Designing a minibinder against a Rhizobium/Agrobacterium NUDIX hydrolase

This site on a NUDIX hydrolase from the Rhizobium/Agrobacterium group mixes greasy and polar chemistry. Its strands present phenylalanines and glycines alongside arginine and lysine, bordered by loops and a helix. A binder has to cover the nonpolar surface without burying polar groups that lack partners.

Target sequence: MRFYQPPSAPTARKGAGCMIMARKTGRFLMCKRAVNTPYALCWASFGGKSEGSESAEQTARREAFEETGHRIDGPVEHLFHFELSTFSFDTFIATVEEEFEPRLNSESEDASWMTLEDIPENVHDGLRAILEDKITVNRLVRHVESTSGRWCDFDRIFRKA

Starting 86-residue minibinder: MSIVEEVLTVLAKEGSEFLPVPGYEEFVDPEEPSDDDLAIVGDVLIYRLDNGKITISQIKDFLKENGLDLSEEEVKEVVEILKENQ

In silico complex, binder last:
Amino acid sequence: MRFYQPPSAPTARKGAGCMIMARKTGRFLMCKRAVNTPYALCWASFGGKSEGSESAEQTARREAFEETGHRIDGPVEHLFHFELSTFSFDTFIATVEEEFEPRLNSESEDASWMTLEDIPENVHDGLRAILEDKITVNRLVRHVESTSGRWCDFDRIFRKA
Amino acid sequence: MSIVEEVLTVLAKEGSEFLPVPGYEEFVDPEEPSDDDLAIVGDVLIYRLDNGKITISQIKDFLKENGLDLSEEEVKEVVEILKENQ
């Protein structure tokens, strides 16, 4: 298996994040952003700006640890690369064996493990962009089914723009 | 400040639902956007316009709701300037 590698050309600014899935349940850890943050009360995955010479994967793993208190040591799969002239952002799927209790930082006020179908309407812009992209949702569904064995209802997950 | 900067500032501060792309929120500070942040806002605006996610009329209406009453021709001129600076 070959992971998709994002283009190595430098961009003005780089960020990365991940959606965290538990293999045993096929559910994803979502966080609800805290009051008085940008996108307050929207549900989101994890991510942030790259630091130093980090690769996108290193950024995604570090941000997940900082935001959940849980170190992602297992496999990650590249899901989506978004790039404009001024910035780029890479999203991965990180897989852990079992659901864990996150230790949230001040940017989040709640967390819940959810199926893709149960993600609420009020989602962070980055997650919305993923859910509105048919190719990306198809990749996400295939990953869940192949890794966890849980069947996904594509039509309930994909959001028409 | 120029009309282009005024438009980008309004979009940076109020337009998060208008400009959803992956990672945007990690770079654009809606409370005190920098000049680099405004460049990102402009890039995202053009991207969403070119991909048919928003229209000139929608941009115009949003700006009016936020205190910038521009004609469609004026919005088109702002868009043209932003495209020239990419």
């Amino acid at each position: 298996m070959r992971f998709y590698q994002p283009p190595s050309a430098p961009t003005a600014r780089k960020g990365a994040g991940c959606m965290i899935m538990a293999r045993k349940t096929g559910r994803f850890l979502m966080c609800k952003r805290a009051v008085n943050t940008p996108y307050a009360l929207c549900w989101a995955s994890f991510g942030g700006k790259s630091e130093g010479s980090e690769s996108a994967e290193q950024t995604a793993r570090r941000e997940a640890f900082e935001e959940t208190g849980h170190r992602i040591d297992g496999p990650v799969e590249h899901l989506f690369h978004f790039e404009l002239s001024t910035f780029s952002f890479d999203t991965f799927i990180a897989t852990v064996e079992e659901e864990f209790e996150p230790r949230l930082n001040s940017e989040s006020e709640d967390a819940s493990w959810m199926t893709l179908e149960d993600i609420p309407e009020n989602v962070h812009d980055g997650l919305r962009a993923i859910l509105e992209d048919k190719i990306t949702v198809n990749r996400l569904v295939r990953h869940v089914e192949s890794t966890s064995g849980r069947w996904c209802d594509f039509d309930r997950i994909f959001r028409k723009a | 400040m120029s009309i282009v900067e005024e438009v980008l500032t309004v979009l940076a501060k109020e337009g998060s639902e208008f400009l959803p792309v992956p990672g945007y929120e990690e770079f654009v500070d809606p409370e005190e956007p920098s000049d680099d942040d405004l460049a990102i806002v402009g890039d995202v605006l053009i991207y969403r316009l070119d991909n048919g996610k928003i229209t000139i009329s929608q941009i115009k209406d949003f700006l009016k709701e936020n205190g910038l009453d521009l004609s469609e021709e004026e919005v088109k001129e702002v868009v043209e300037i932003l495209k020239e600076n990419q």

All structures are computed, as is every verdict on whether a mutation strengthens, weakens or maintains binding. Each trial is compared with the parent sequence, the best design so far. Residues belong to the binder unless identified as the target's.

Trial 1, Y24F+E25D+P30E, changes three loop residues and ranks level with the parent sequence. Position 24 only grazes the target with either ring. D25 keeps the glutamate's hydrogen bond to target H124, though it lies near the like charge of target D125, and E30 gives up the proline's contact with target P38. The set is not kept.

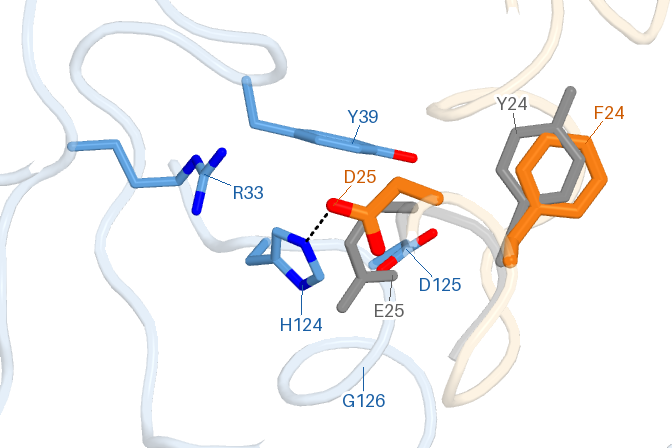
E25D and Y24F near target Y39, H124 and D125, with old side chains gray, new ones orange and target residues blue. These views use one predicted model apiece and draw its polar contacts as dashes; the discussion ignores those that don't recur across predictions.

Trial 2, I40Y in helix 2, ranks worse and is dropped. Tyrosine lies against target R13 and F87, as isoleucine does. Elsewhere, contacts with target P7 and P10 appear, while V21 loses target F82 and P22 loses target A129. The larger ring may shift how the binder sits.

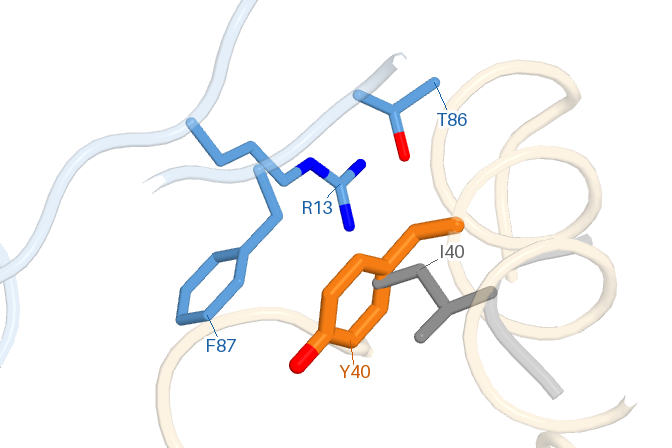
I40Y with target R13, T86 and F87.

In trial 3, the loop mutations S2N+E25D+F26's replacement of glutamate, written S2N+E25D+E26F, make the modelled interaction stronger. N2 hydrogen-bonds to the backbone of target F3, where serine had no stable contact, and D25 retains the bond to target H124. E26 touched only target G48, whereas F26 covers target G47, G48 and F89. Glycines leave room for a flat ring, which plausibly helps, but no mutation here is tested alone. All three enter the parent sequence.

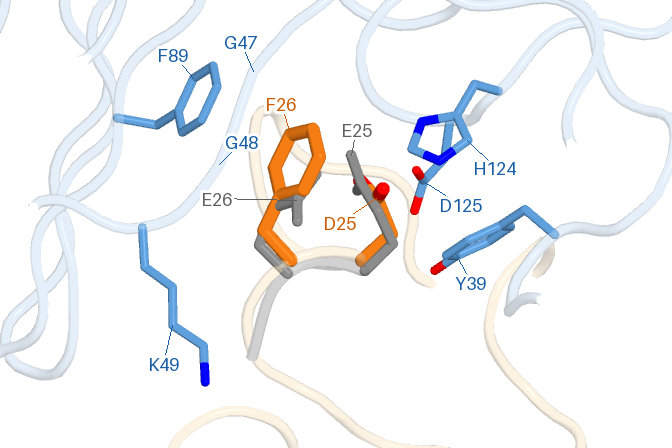
E25D and E26F with target Y39, G47, G48, F89 and H124.

Trial 4, D36E in helix 2, leaves the ranking unchanged. Aspartate brushes target P10 and R13, and the longer glutamate still only brushes R13. D36 stays.

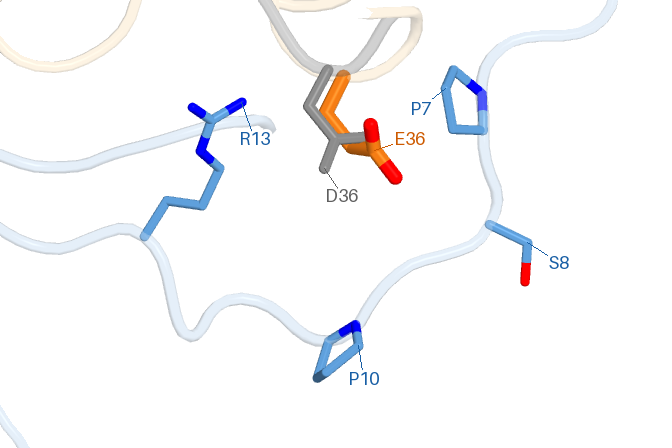
D36E near target P10 and R13.

Trial 5, S16I in the long loop, is superior by the score. Serine rested on target Y39, while isoleucine moves to target P38, a suitably nonpolar partner. E17 now lies against target Y39 and bonds to its backbone, and the V21 backbone bonds to target D125. The gain may therefore reflect a resettled loop as well as the new side chain. I16 is carried forward.

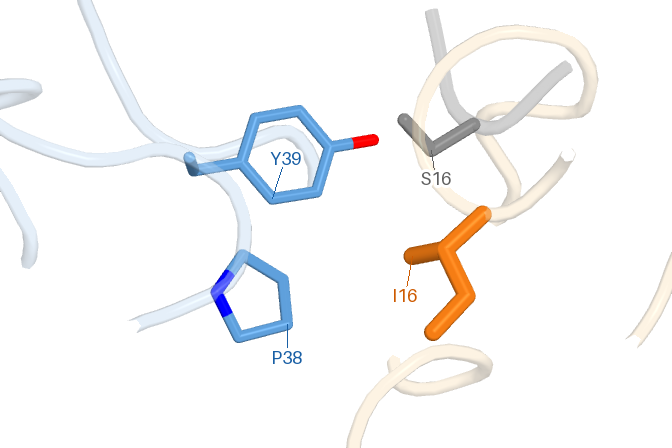
S16I with target P38 and Y39.

Trial 6, N2M+F26Y+Y47L, ranks far worse. Near the N terminus, M2 loses the light contact that N2 makes with target F3 and Y4. In the loop, Y26 has the same partners as F26, but its hydroxyl gains no hydrogen bond. In helix 2, the smaller L47 still reaches target F82 and L84, while nearby D43 loses its bond to the backbone of target S85. The cost cannot be assigned to one mutation, and all are discarded.

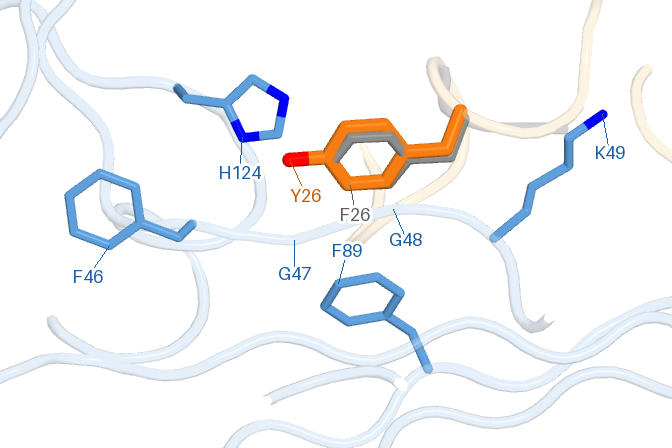
F26Y with target G47, G48, F89 and H124.

Trial 7, the loop mutation F27Y, is computed to be strongly unfavorable. F27 nestles among target R13, K14, G15, K49 and F87. Tyrosine keeps most of these partners and adds hydrogen bonds to the backbone of target K14, G15 and S88, so the contacts alone do not explain the result. The hydroxyl may crowd the space or cost more to strip of water than its bonds repay. F27 remains.

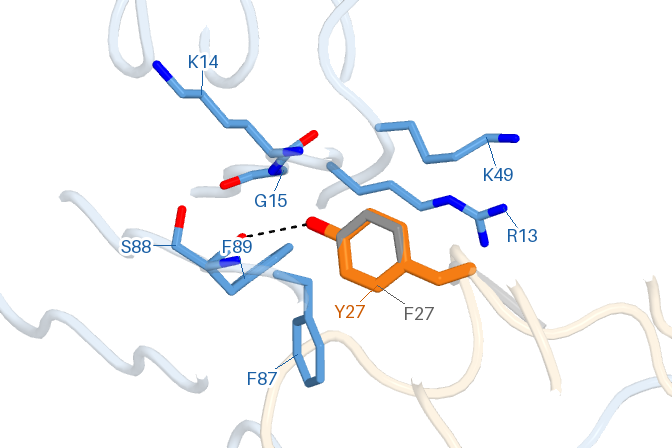
F27Y among target R13, K14, G15, K49, F87 and S88.

With trial 8, E5Y in helix 1, the modelled interaction holds steady. Both residues lie against target Y4. Tyrosine adds a bond to the backbone of target Q5 with no evident benefit, and is not adopted.

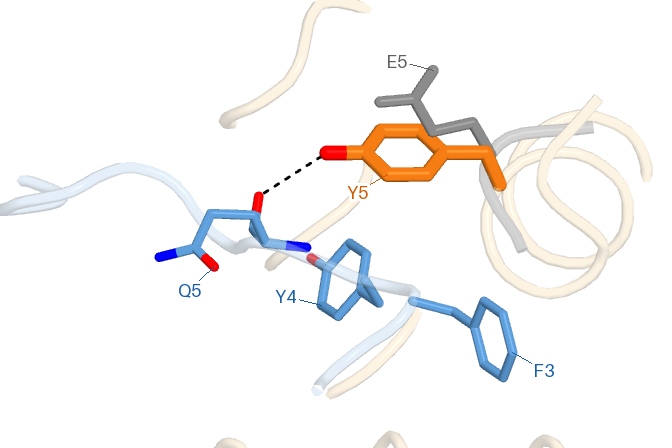
E5Y beside target Y4 and Q5.

Trial 9, G23Y in the long loop, ranks better. Glycine scarcely reaches target F87 and F89, whereas tyrosine packs against target F80, F89 and G126 and hydrogen-bonds to target T91. The ring appears to fill vacant nonpolar space while its hydroxyl finds a partner. Neighbors adjust: Y24 gains target F87 and F27 gains target F89, while P20, P22 and V44 each give up contact. Y23 joins the parent sequence.

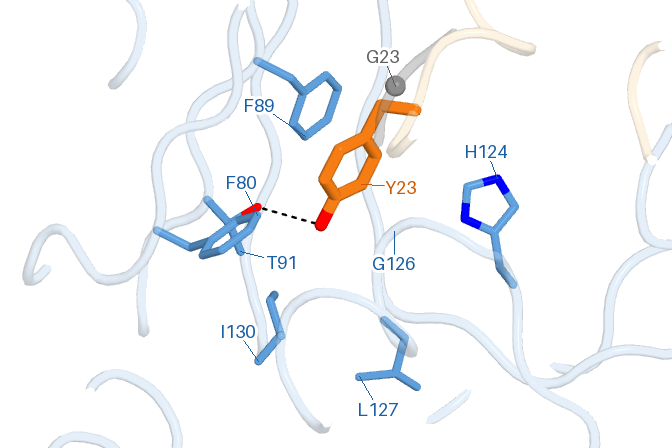
G23Y with target F80, F89, T91 and G126.

In trial 10, S34W makes the modelled interaction much weaker and is rejected. This loop serine just grazes target R13, and tryptophan finds no lasting contact. So small a loss does not explain the drop. Serine may instead help shape the approach to helix 2.

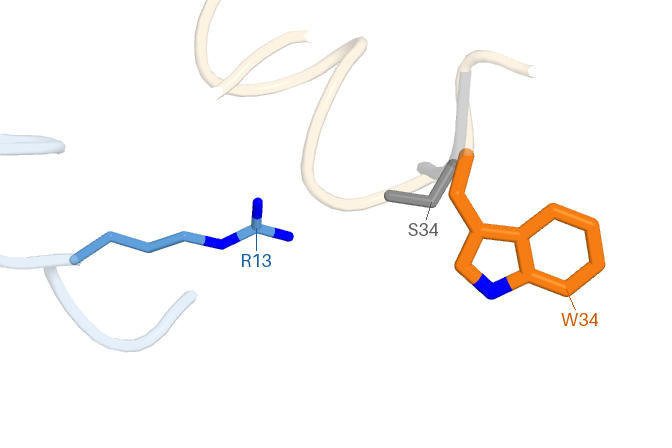
S34W near target R13.

Trial 11, L8W in helix 1, is inferior by the score. Leucine only skims target Y4, while tryptophan packs against target Y4 and P7. Farther away, Y23 gains target F82 and Y24 loses target F87. The added bulk may disturb the overall fit, although the contacts give no clear cause. L8 is retained.

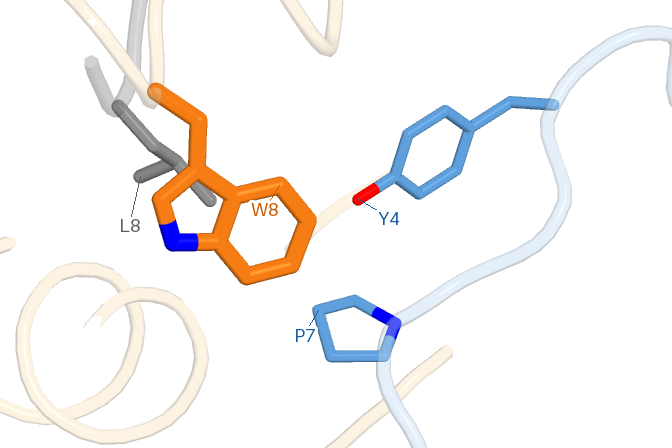
L8W with target Y4 and P7.

Trial 12, K83R in helix 4, is computed to be neutral. Neither residue steadily touches the target and the charge is conserved, so lysine stays.

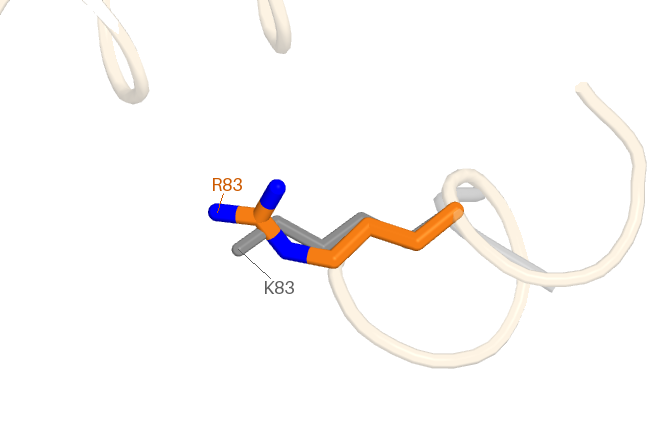
K83R, with no target residue close enough to draw.

Trial 13, Y47M in helix 2, ranks far worse and is set aside. Tyrosine spans target F82 and L84, but methionine reaches only L84. D43 loses its packing on target L84 and, as with Y47L, its bond to the backbone of target S85. A broad ring at 47 probably both covers this patch and steadies the neighboring polar contacts.

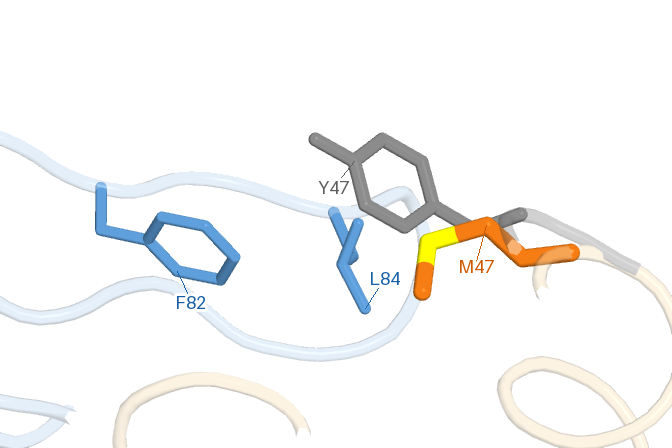
Y47M with target F82 and L84.

Trial 14, D36N in helix 2, makes no appreciable difference to the ranking. Asparagine brushes target R13 just as aspartate does, although the F27 backbone loses its bond to that arginine. Together with D36E, this suggests that charge and length matter little here. The parent sequence stands.

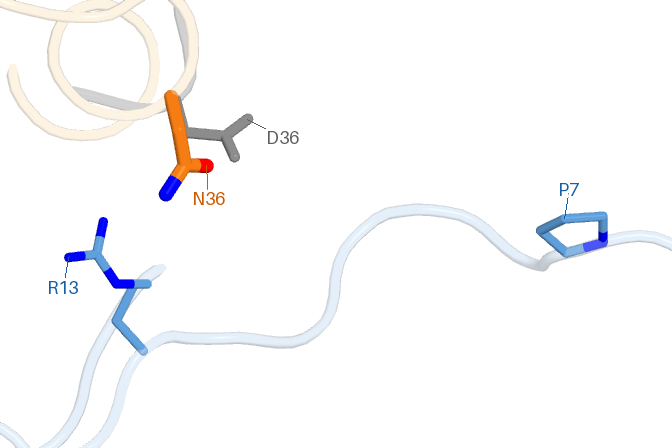
D36N near target P7 and R13.

Trial 15, A39D in helix 2, scores about the same as the parent sequence and is not kept. Alanine lightly touches target P7 and T86, aspartate only T86, and E5 loses its contact with target Y4. This peripheral position seems to tolerate a charge.

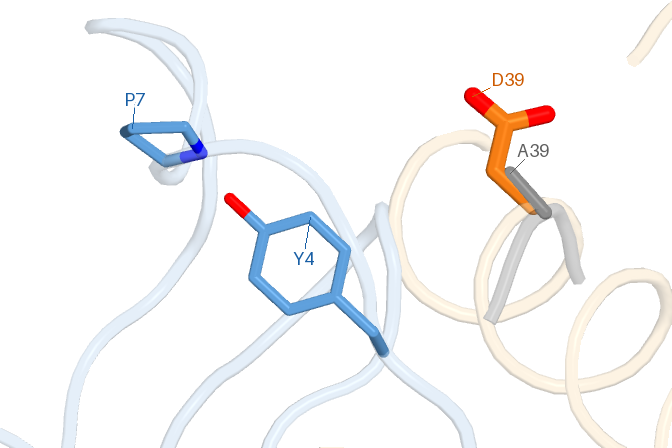
A39D near target Y4 and P7.

The best design is that of trial 9, carrying S2N+S16I+G23Y+E25D+E26F. It ranks far better than the start, and its interface is predicted with confidence.

Final sequence: MNIVEEVLTVLAKEGIEFLPVPYYDFFVDPEEPSDDDLAIVGDVLIYRLDNGKITISQIKDFLKENGLDLSEEEVKEVVEILKENQ

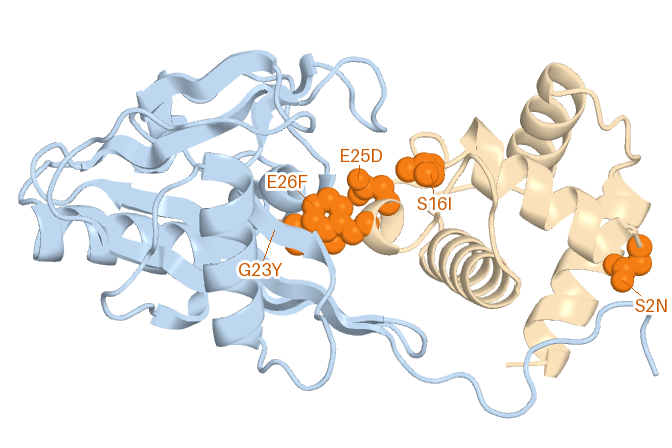
The final complex, with the target pale blue, the binder pale orange and side chains that differ from the start as orange spheres.

The predictions favor an aromatic binder loop laid across the target's strands. Position 23 suits tyrosine, with its ring on target F80 and F89 and its hydroxyl at target T91. Phenylalanine is favored at 27, between target R13, K49 and F87, and also appears to suit 26, over target G47 and G48, though that evidence comes from combined mutations. Nonpolar I16 meets target P38, and V21 and P22 cover target F82. Helix 2 does best with the compact I40 against target F87 and the aromatic Y47 across target F82 and L84.

Polar contacts surround this core in the model: D25 with target R33 and H124, D37 with target R13, D43 with target S85 and T86, and E84 with target R2. The substitutions tried at 5, 36, 39 and 83 offer no predicted gain. The predictions argue against a hydroxyl on the ring at 27, losing the ring at 47, and bulky aromatics at 8, 34 or 40, even where they add contacts.